# A minibinder for a single-stranded DNA-binding protein

The target is the single-stranded DNA-binding protein of Faecalibacillus.

Target sequence: MLNLCEFQGRISNEPKYTMGEKSPVARFRLAVQRDFKGLDGKVKADYIDCSAFGKNAEVVDKYCRKGQMIIVKGRFQNGAPYDDNQGVRRFPSFLNIEKIYFVDHGNPKNPQEVEEEEPTVVQMGDIPF

Starting binder sequence: SEFEGHSLAEISADMRRLFGEGARDFPDVPKSDPQLQALRMAAAQMLFYFRRMEVRERRGRSTRRALRRYEGARREFLPLAARLRARVRRAAAQ

Structure prediction before any mutation:
């Protein structure tokens, strides 16, 4: 079945690297800005919970930092269900990261600075080894 | 800063030398190899910040932040390359 998600956004927190039961895991949240301002005059963002496993976790730990603009490709997955402290069963979800592309629009002091800069993109095929 | 005051042409020449050495020295290392993957990611970071410097210089903007990040990625790249090269050389000496 088709399951492919693709997002461009800014890493909203420093990625957390931990060892899971079978392999390392790196987790972060990606902020994807909406195309419009809300009623309060602020640009709203959607937050995507991202997880990388094994080799991809090592890559995230080494090369991904809070504030960095990236493109991620991966699969939408359910996490392990749990009961919260009110006894309600919760079904978390996350993006399982398969590929990462680096994009830098700068860190603008105002929203219009992003529109003035060309994106910088590197693909792994650009590396000759 | 190792490259403070250097031109982009000089920085590019150094980066292309390092990437050329990688292409020469690791042709038989599978892409799935974890050490090669780590090296390729450090190289991607170097290339990303180098291209960022090119864009900013064309627009008359400061390249200082991009340069510091480029140098950081290069500091990660060099020991990874040395470690993988040593491994490949040991395998070739058998």
């Amino acid at each position: 079945m088709l399951n492919l998600c693709e997002f461009q956004g800014r890493i909203s927190n420093e990625p957390k690297y931990t060892m899971g039961e079978k392999s390392p895991v790196a987790r972060f949240r990606l902020a994807v800005q909406r195309d419009f301002k809300g009623l309060d005059g602020k640009v709203k963002a959607d937050y995507i919970d991202c997880s990388a496993f094994g080799k991809n976790a090592e890559v995230v730990d080494k090369y991904c930092r809070k504030g960095q603009m990236i493109i991620v490709k991966g699969r939408f997955q359910n996490g392990a269900p749990y009961d919260d402290n009110q006894g309600v069963r919760r079904f978390p979800s996350f993006l399982n990261i398969e590929k990462i592309y680096f994009v830098d629009h700068g860190n603008p002091k105002n929203p219009q600075e992003v529109e003035e800069e060309e994106p910088t993109v590197v693909q792994m095929g650009d590396i000759p080894f | 800063s190792e490259f403070e005051g250097h031109s982009l042409a000089e920085i590019s020449a150094d980066m292309r030398r390092l990437f050329g050495e990688g292409a020469r020295d690791f042709p038989d290392v599978p892409k799935s190899d974890p050490q090669l993957q780590a090296l390729r990611m450090a190289a991607a970071q170097m290339l990303f910040y180098f291209r960022r410097m090119e864009v900013r210089e064309r627009r008359g903007r400061s390249t200082r932040r991009a340069l510091r990040r480029y140098e950081g990625a290069r500091r990660e790249f060099l020991p990874l390359a040395a470690r993988l090269r040593a491994r490949v050389r040991r395998a070739a000496a058998q």

All structures, and the effects on binding judged from their interfaces, are computed rather than measured.

## The target's C-terminal tail and the adjoining surface

Binding with the edit A43M is predicted to worsen sharply. In the starting binder, A43 on helix 2 rests against I127 and F129 at the end of the target's tail. With methionine there, no reliable bound arrangement emerges, probably because the longer side chain fills space that the tail needs. The starting binder remains the parent sequence.

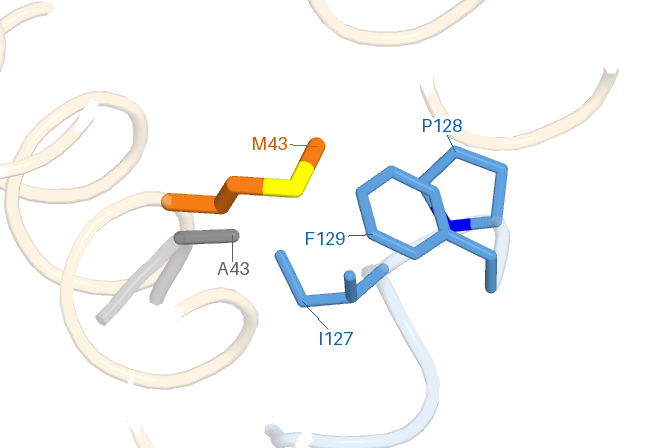
A43M beside target I127, P128 and F129, with the old side chain in gray, the new one in orange and the target's residues in blue. The close-ups each come from a single predicted structure, whose polar contacts are dashed; the discussion ignores those that don't recur across predictions.

With F48Y, also on helix 2, affinity for the target will probably stay put. The ring keeps target T120 and V122 but leaves D104, and in a shifted pose it meets target M19 and P24 and hydrogen-bonds to E58. One set of contacts seems to replace another of similar worth, and the edit is not kept.

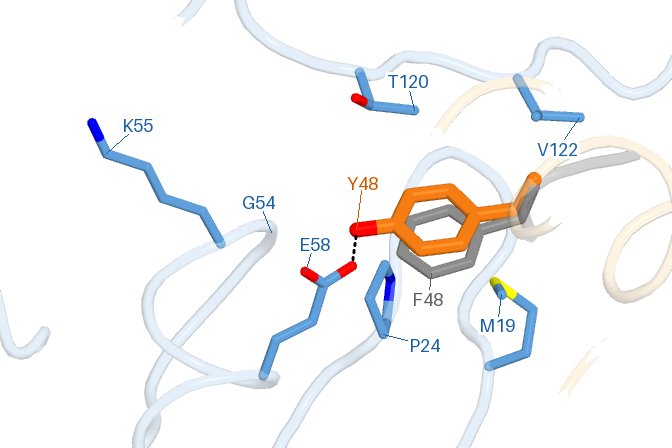
F48Y among target M19, P24, E58, T120 and V122, with the old binder laid onto the new pose.

For R61E, in the loop after helix 2, the predicted consequence is that binding holds. Reversing the charge exchanges a salt bridge with target E116 for one with target K62, and the binder shifts toward target Y17 and M19. The loop can apparently find a partner for either charge. The parent sequence retains R61.

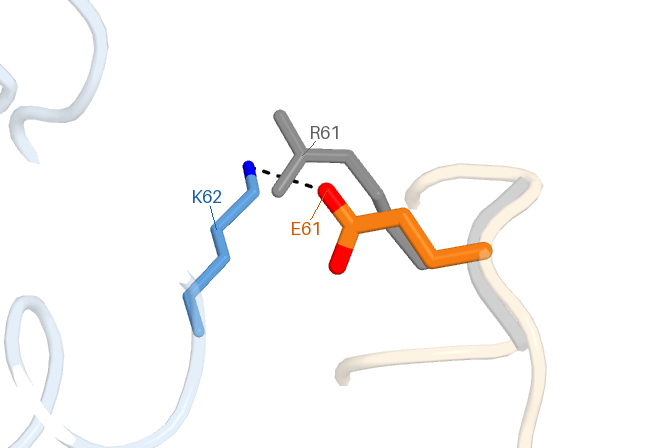
R61E and target K62, with the old binder laid onto the new pose.

Modelled binding with S32V is about the same. In this loop before helix 2, neither serine nor valine makes lasting contact with the target, which probably explains the indifference even though the pose moves. The edit is left behind.

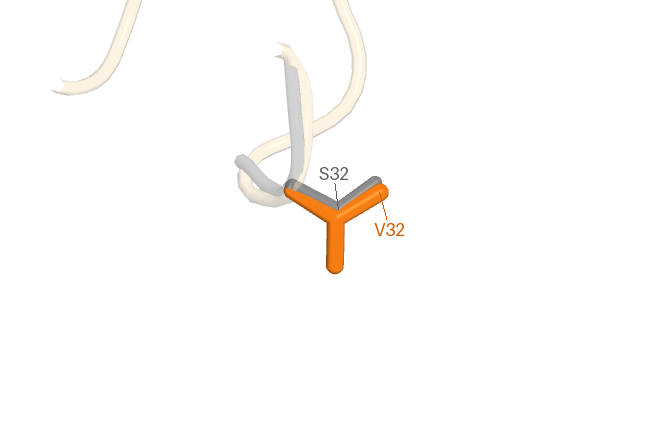
S32V, with the old binder laid onto the new pose and no target residue near enough to draw.

In the event of G22L, on helix 1, affinity is expected to decrease. The glycine only grazes target F129, and the leucine design cannot be placed on the target with confidence. The absence of a side chain may be what lets the tail approach, so even a faint contact can mark a restricted position. G22 stays.

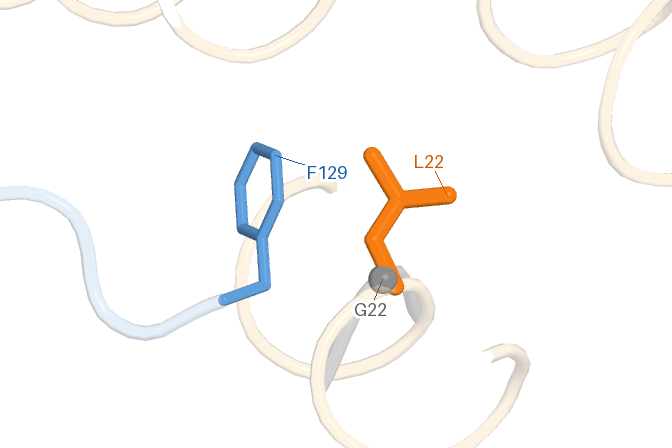
G22L beside target F129.

## The acidic stretch and its neighbouring strand

For V55T and R59Y together, toward the end of helix 2, the prediction is that binding improves. V55 only brushes target T120, while R59 hydrogen-bonds to the backbone of target E116. After a shift in pose, T55 lies against target E117 and Y59 against E115 and E117. Binder R61 also gains contact with E117 and a hydrogen bond to the E115 backbone.

Threonine and tyrosine both combine a packing surface with a hydroxyl group, which may suit a run of glutamates, although neither edit can be credited alone. This design becomes the parent sequence.

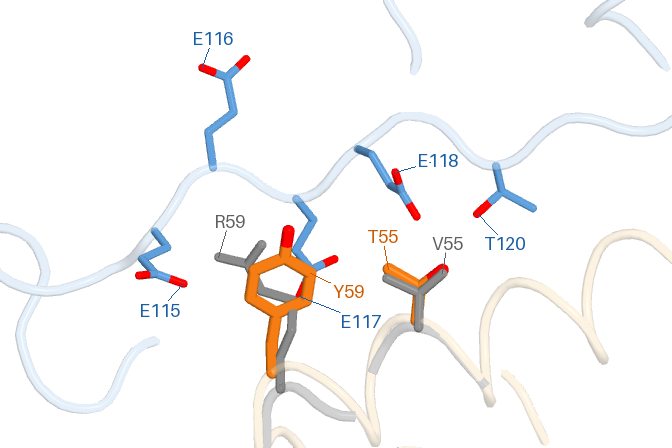
V55T and R59Y with target E115, E116, E117, E118 and T120, the old binder laid onto the new pose.

Binding with F48L and R51N, both on helix 2, is computed to worsen. Leucine preserves the packing on target T120 and V122. Asparagine keeps the hydrogen bond to the target's V121 backbone but, being short and neutral, loses the salt bridge to D126. The pose shifts, and binder T55, R58 and Y59 give up contacts with the target's glutamates. The lost charge is a plausible cause, though this design alone cannot separate the edits. The pair is dropped.

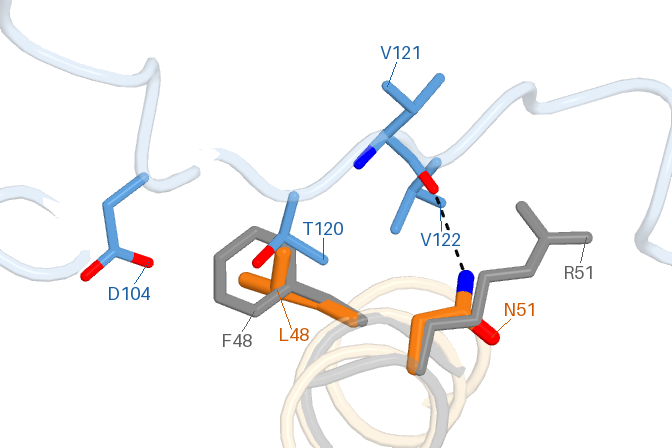
F48L and R51N with target D104, T120, V121 and V122, the old binder laid onto the new pose.

With M41Y on helix 2 and R61Y in the following loop, predicted affinity decreases. Position 41 merely skims target M124 before and after. At 61, tyrosine still touches target E117 and hydrogen-bonds to target K62, but the arginine's salt bridge to E117 and hydrogen bond to the E115 backbone disappear. That exchange may be unfavorable, although M41Y could also contribute. Neither edit is carried forward.

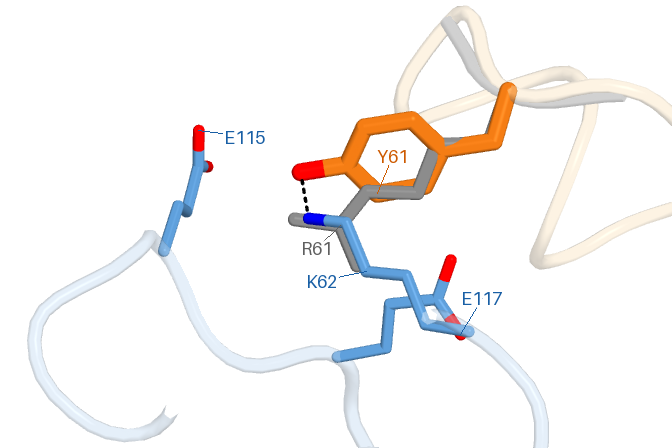
R61Y among target K62, E115 and E117, with the old binder laid onto the new pose.

## Around target I127, P128 and F129

When A43M is made in the current parent sequence, the computed consequence is again much worse binding. Alanine's fit against target I127 and F129 gives way to a complex with no dependable pose. The same result in both backgrounds supports the idea that there is little room here beyond a methyl group.

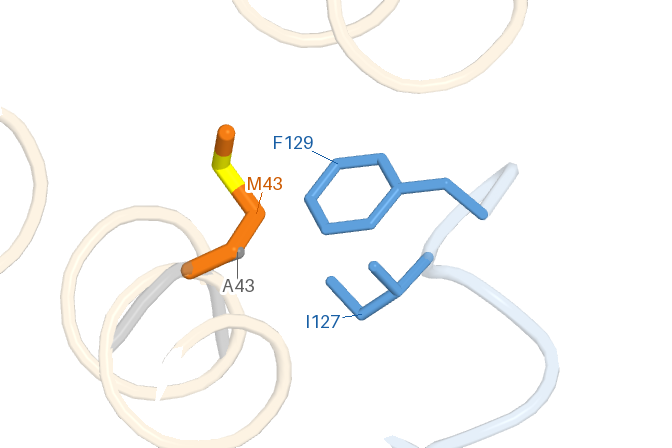
A43M with target I127 and F129, the variant laid onto the earlier design's pose.

Binding with F19Q, on helix 1, is predicted to weaken. Phenylalanine spans target I127, P128 and F129, whereas glutamine reaches only P128. A polar amide is probably a poor cover for these nonpolar side chains, and new packing by binder R40 and R56 in the shifted pose does not appear to compensate. F19 is retained.

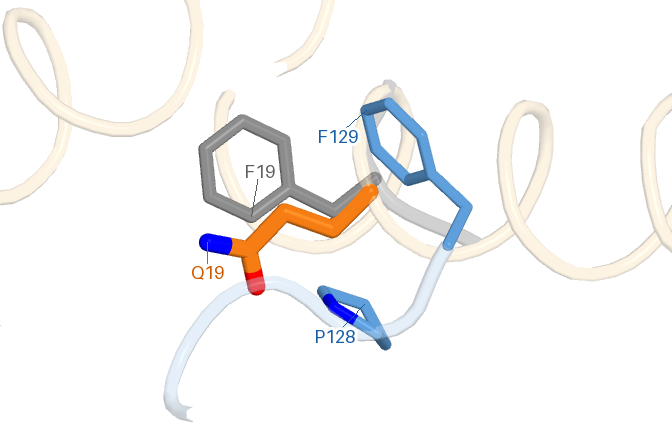
F19Q beside target P128 and F129, with the old binder laid onto the new pose.

In the event of G22P on helix 1 and Q45R on helix 2, affinity is expected to fall. Proline does settle against target F129, but the pose moves, parting binder F19 from target I127 and binder A23 from target P128. Position 45 has no persistent partner before or after. Proline may distort the helix or crowd the tail, though its effect is not isolated. Both edits are discarded.

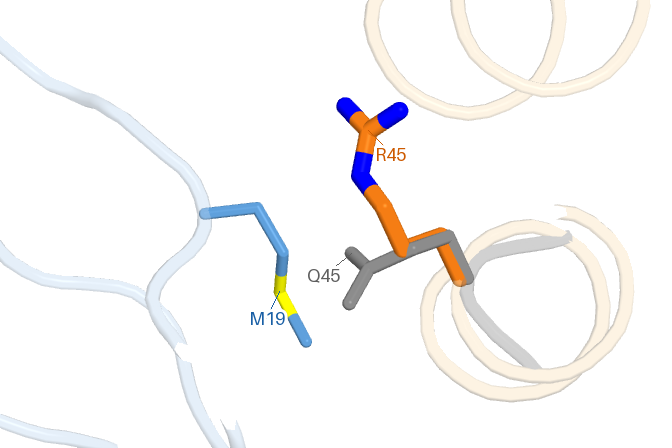
Q45R and target M19, with the old binder laid onto the new pose.

## Either side of the turn between helices 2 and 3

For R65K and R69K, on helix 3, the modelled result is that binding holds. R65 has only a glancing contact with target D104, R69 has no consistent one, and neither lysine engages the target steadily. Conserving the charge at such peripheral positions seems to change little, despite some movement of the pose. The parent sequence keeps its arginines.

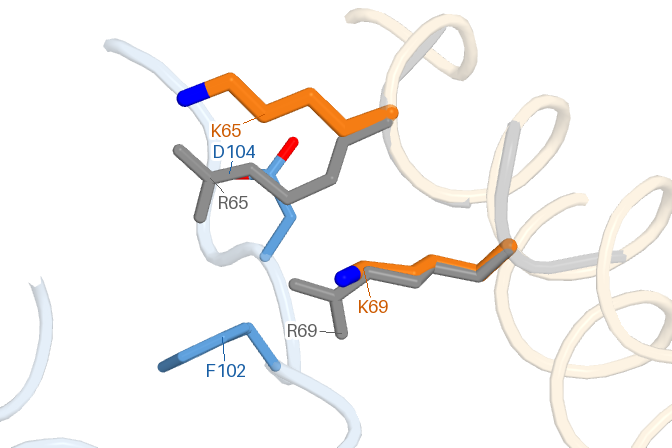
R65K and R69K with target F102 and D104, the old binder laid onto the new pose.

Computed binding with T55P worsens. The threonine's contact with target E117 vanishes, and as the pose shifts, so do the salt bridges from binder R52 and R56 to E117 and from binder R58 to target E118. Proline cannot donate a backbone hydrogen bond, so it probably disturbs the part of helix 2 that presents these arginines. T55 stays.

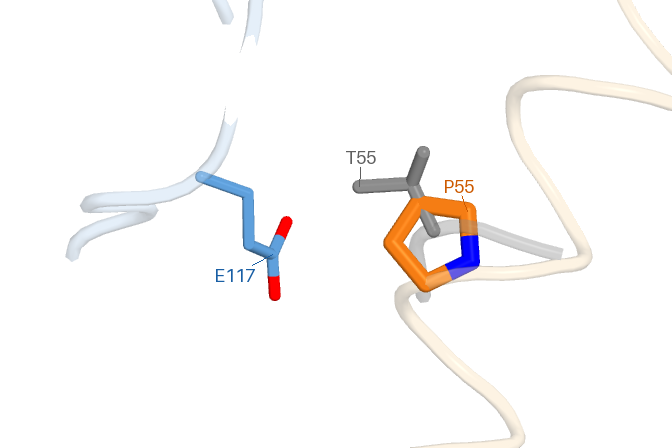
T55P and target E117, with the old binder laid onto the new pose.

## The middle of helix 2 and the target's strands

With F48L alone, predicted affinity increases greatly. Where phenylalanine touches target T120 and V122, leucine also reaches V103, D104 and V121, lying across both strands. In the new pose, binder Q37 meets target K62 and Y63, and binder R40 hydrogen-bonds to Y63, while binder Y59 and R61 lose some contact with the acidic stretch. The smaller, branched side chain may let the helix sit closer than a rigid ring allows.

This design becomes the parent sequence. It differs from the earlier F48L and R51N design only at position 51, which points to R51N as the cause of that loss: a harmful edit can conceal a helpful one.

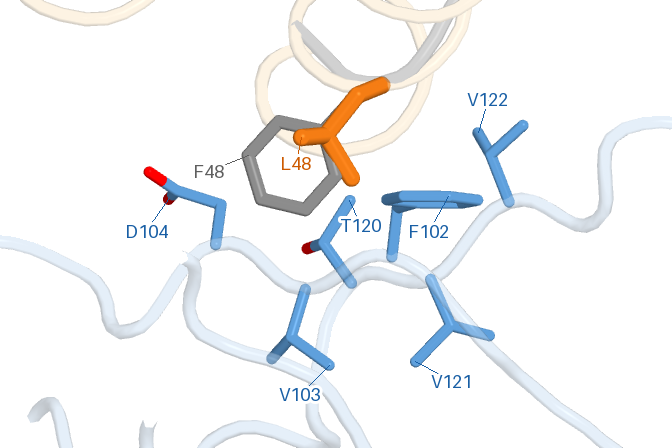
F48L among target F102, V103, D104, T120, V121 and V122, with the old binder laid onto the new pose.

For the neighbouring edit L47V, the predicted consequence is far weaker binding. Leucine touches target V122 and D126, but the shorter valine reaches only V122. Binder R40 also loses its hydrogen bond to target Y63, although binder Q37 and R61 gain contacts. These changes hardly explain so large a drop; valine's lower preference for helices may add to it. L47 is kept.

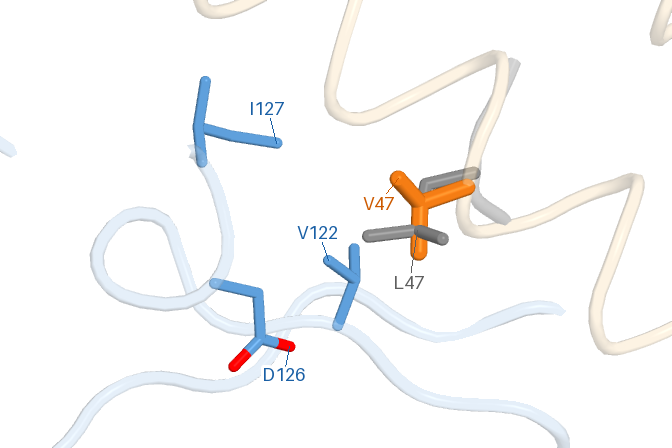
L47V with target V122, D126 and I127.

Binding with Y49R, on the same helix, is predicted to improve. Tyrosine simply lies against target D104, whereas arginine forms a salt bridge with it, probably a better match for a carboxylate. Nearby, binder L48 exchanges target T120 for F102, and binder R52 trades a hydrogen bond to the D104 backbone for packing against target D104 and H105. The edit enters the parent sequence.

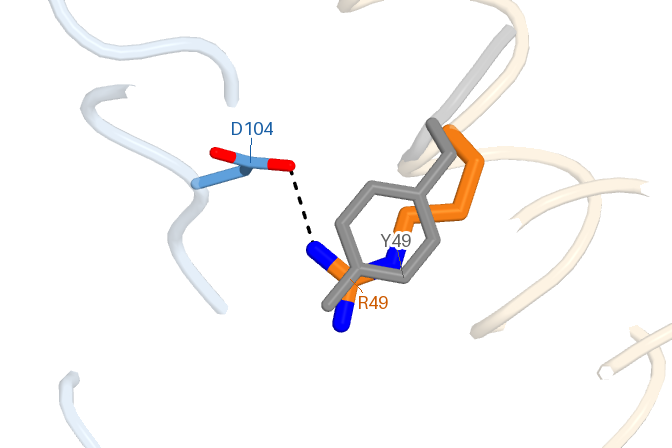
Y49R beside target D104.

In the event of R51G on helix 2 and F77L on helix 3, affinity is expected to fall steeply. In the parent sequence, R51 hydrogen-bonds to the target's V121 backbone, lies along V122 and pairs with D126, while binder F77 touches target F129. The edited design has no trustworthy bound pose. Glycine removes the arginine's side chain and may loosen the helix, and leucine may support F129 less well, but their shares cannot be separated. Neither edit is adopted.

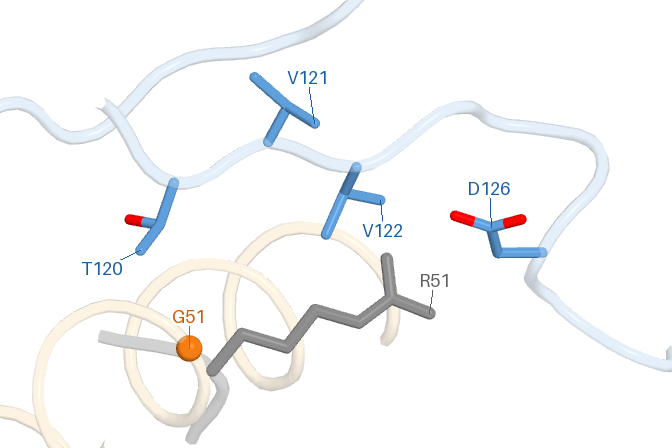
R51G with target T120, V121, V122 and D126, the variant laid onto the earlier design's pose.

## The interface as a whole

The best design carries F48L, Y49R, V55T and R59Y. Its interface is modelled with confidence, and it is predicted to bind far better than the starting binder.

Final sequence: SEFEGHSLAEISADMRRLFGEGARDFPDVPKSDPQLQALRMAAAQMLLRFRRMETRERYGRSTRRALRRYEGARREFLPLAARLRARVRRAAAQ

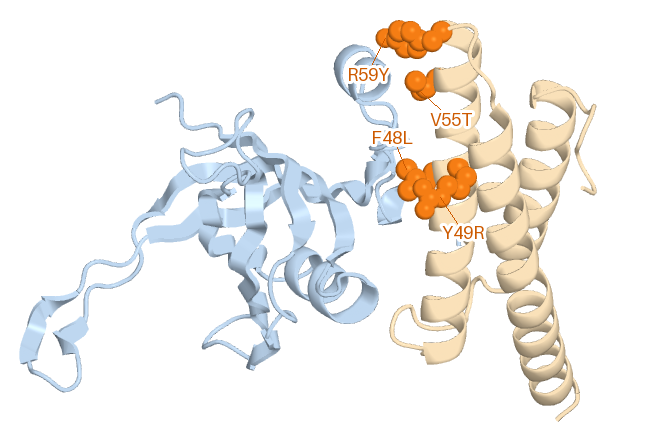
The final complex, with the target in pale blue, the binder in pale orange and the side chains that differ from the start as orange spheres.

The predictions favor a snug, nonpolar seat for the target's I127, P128 and F129. On the binder, this means phenylalanine at 19, alanine at 43 and glycine at 22, with F77 alongside and R40 hydrogen-bonding to the tail's backbone. Against the target's strands, they favor leucines at binder positions 47 and 48, flanked by arginines at 49 and 51 that pair with target D104 and D126. Along the acidic stretch, they favor binder T55 and Y59 as a pair, amid the salt bridges of R52, R56, R58 and R61.

The binder changes to avoid, by the same predictions, are added bulk at 22 or 43, a polar residue such as glutamine at 19, valine at 47, proline at 55 and loss of the arginine at 51.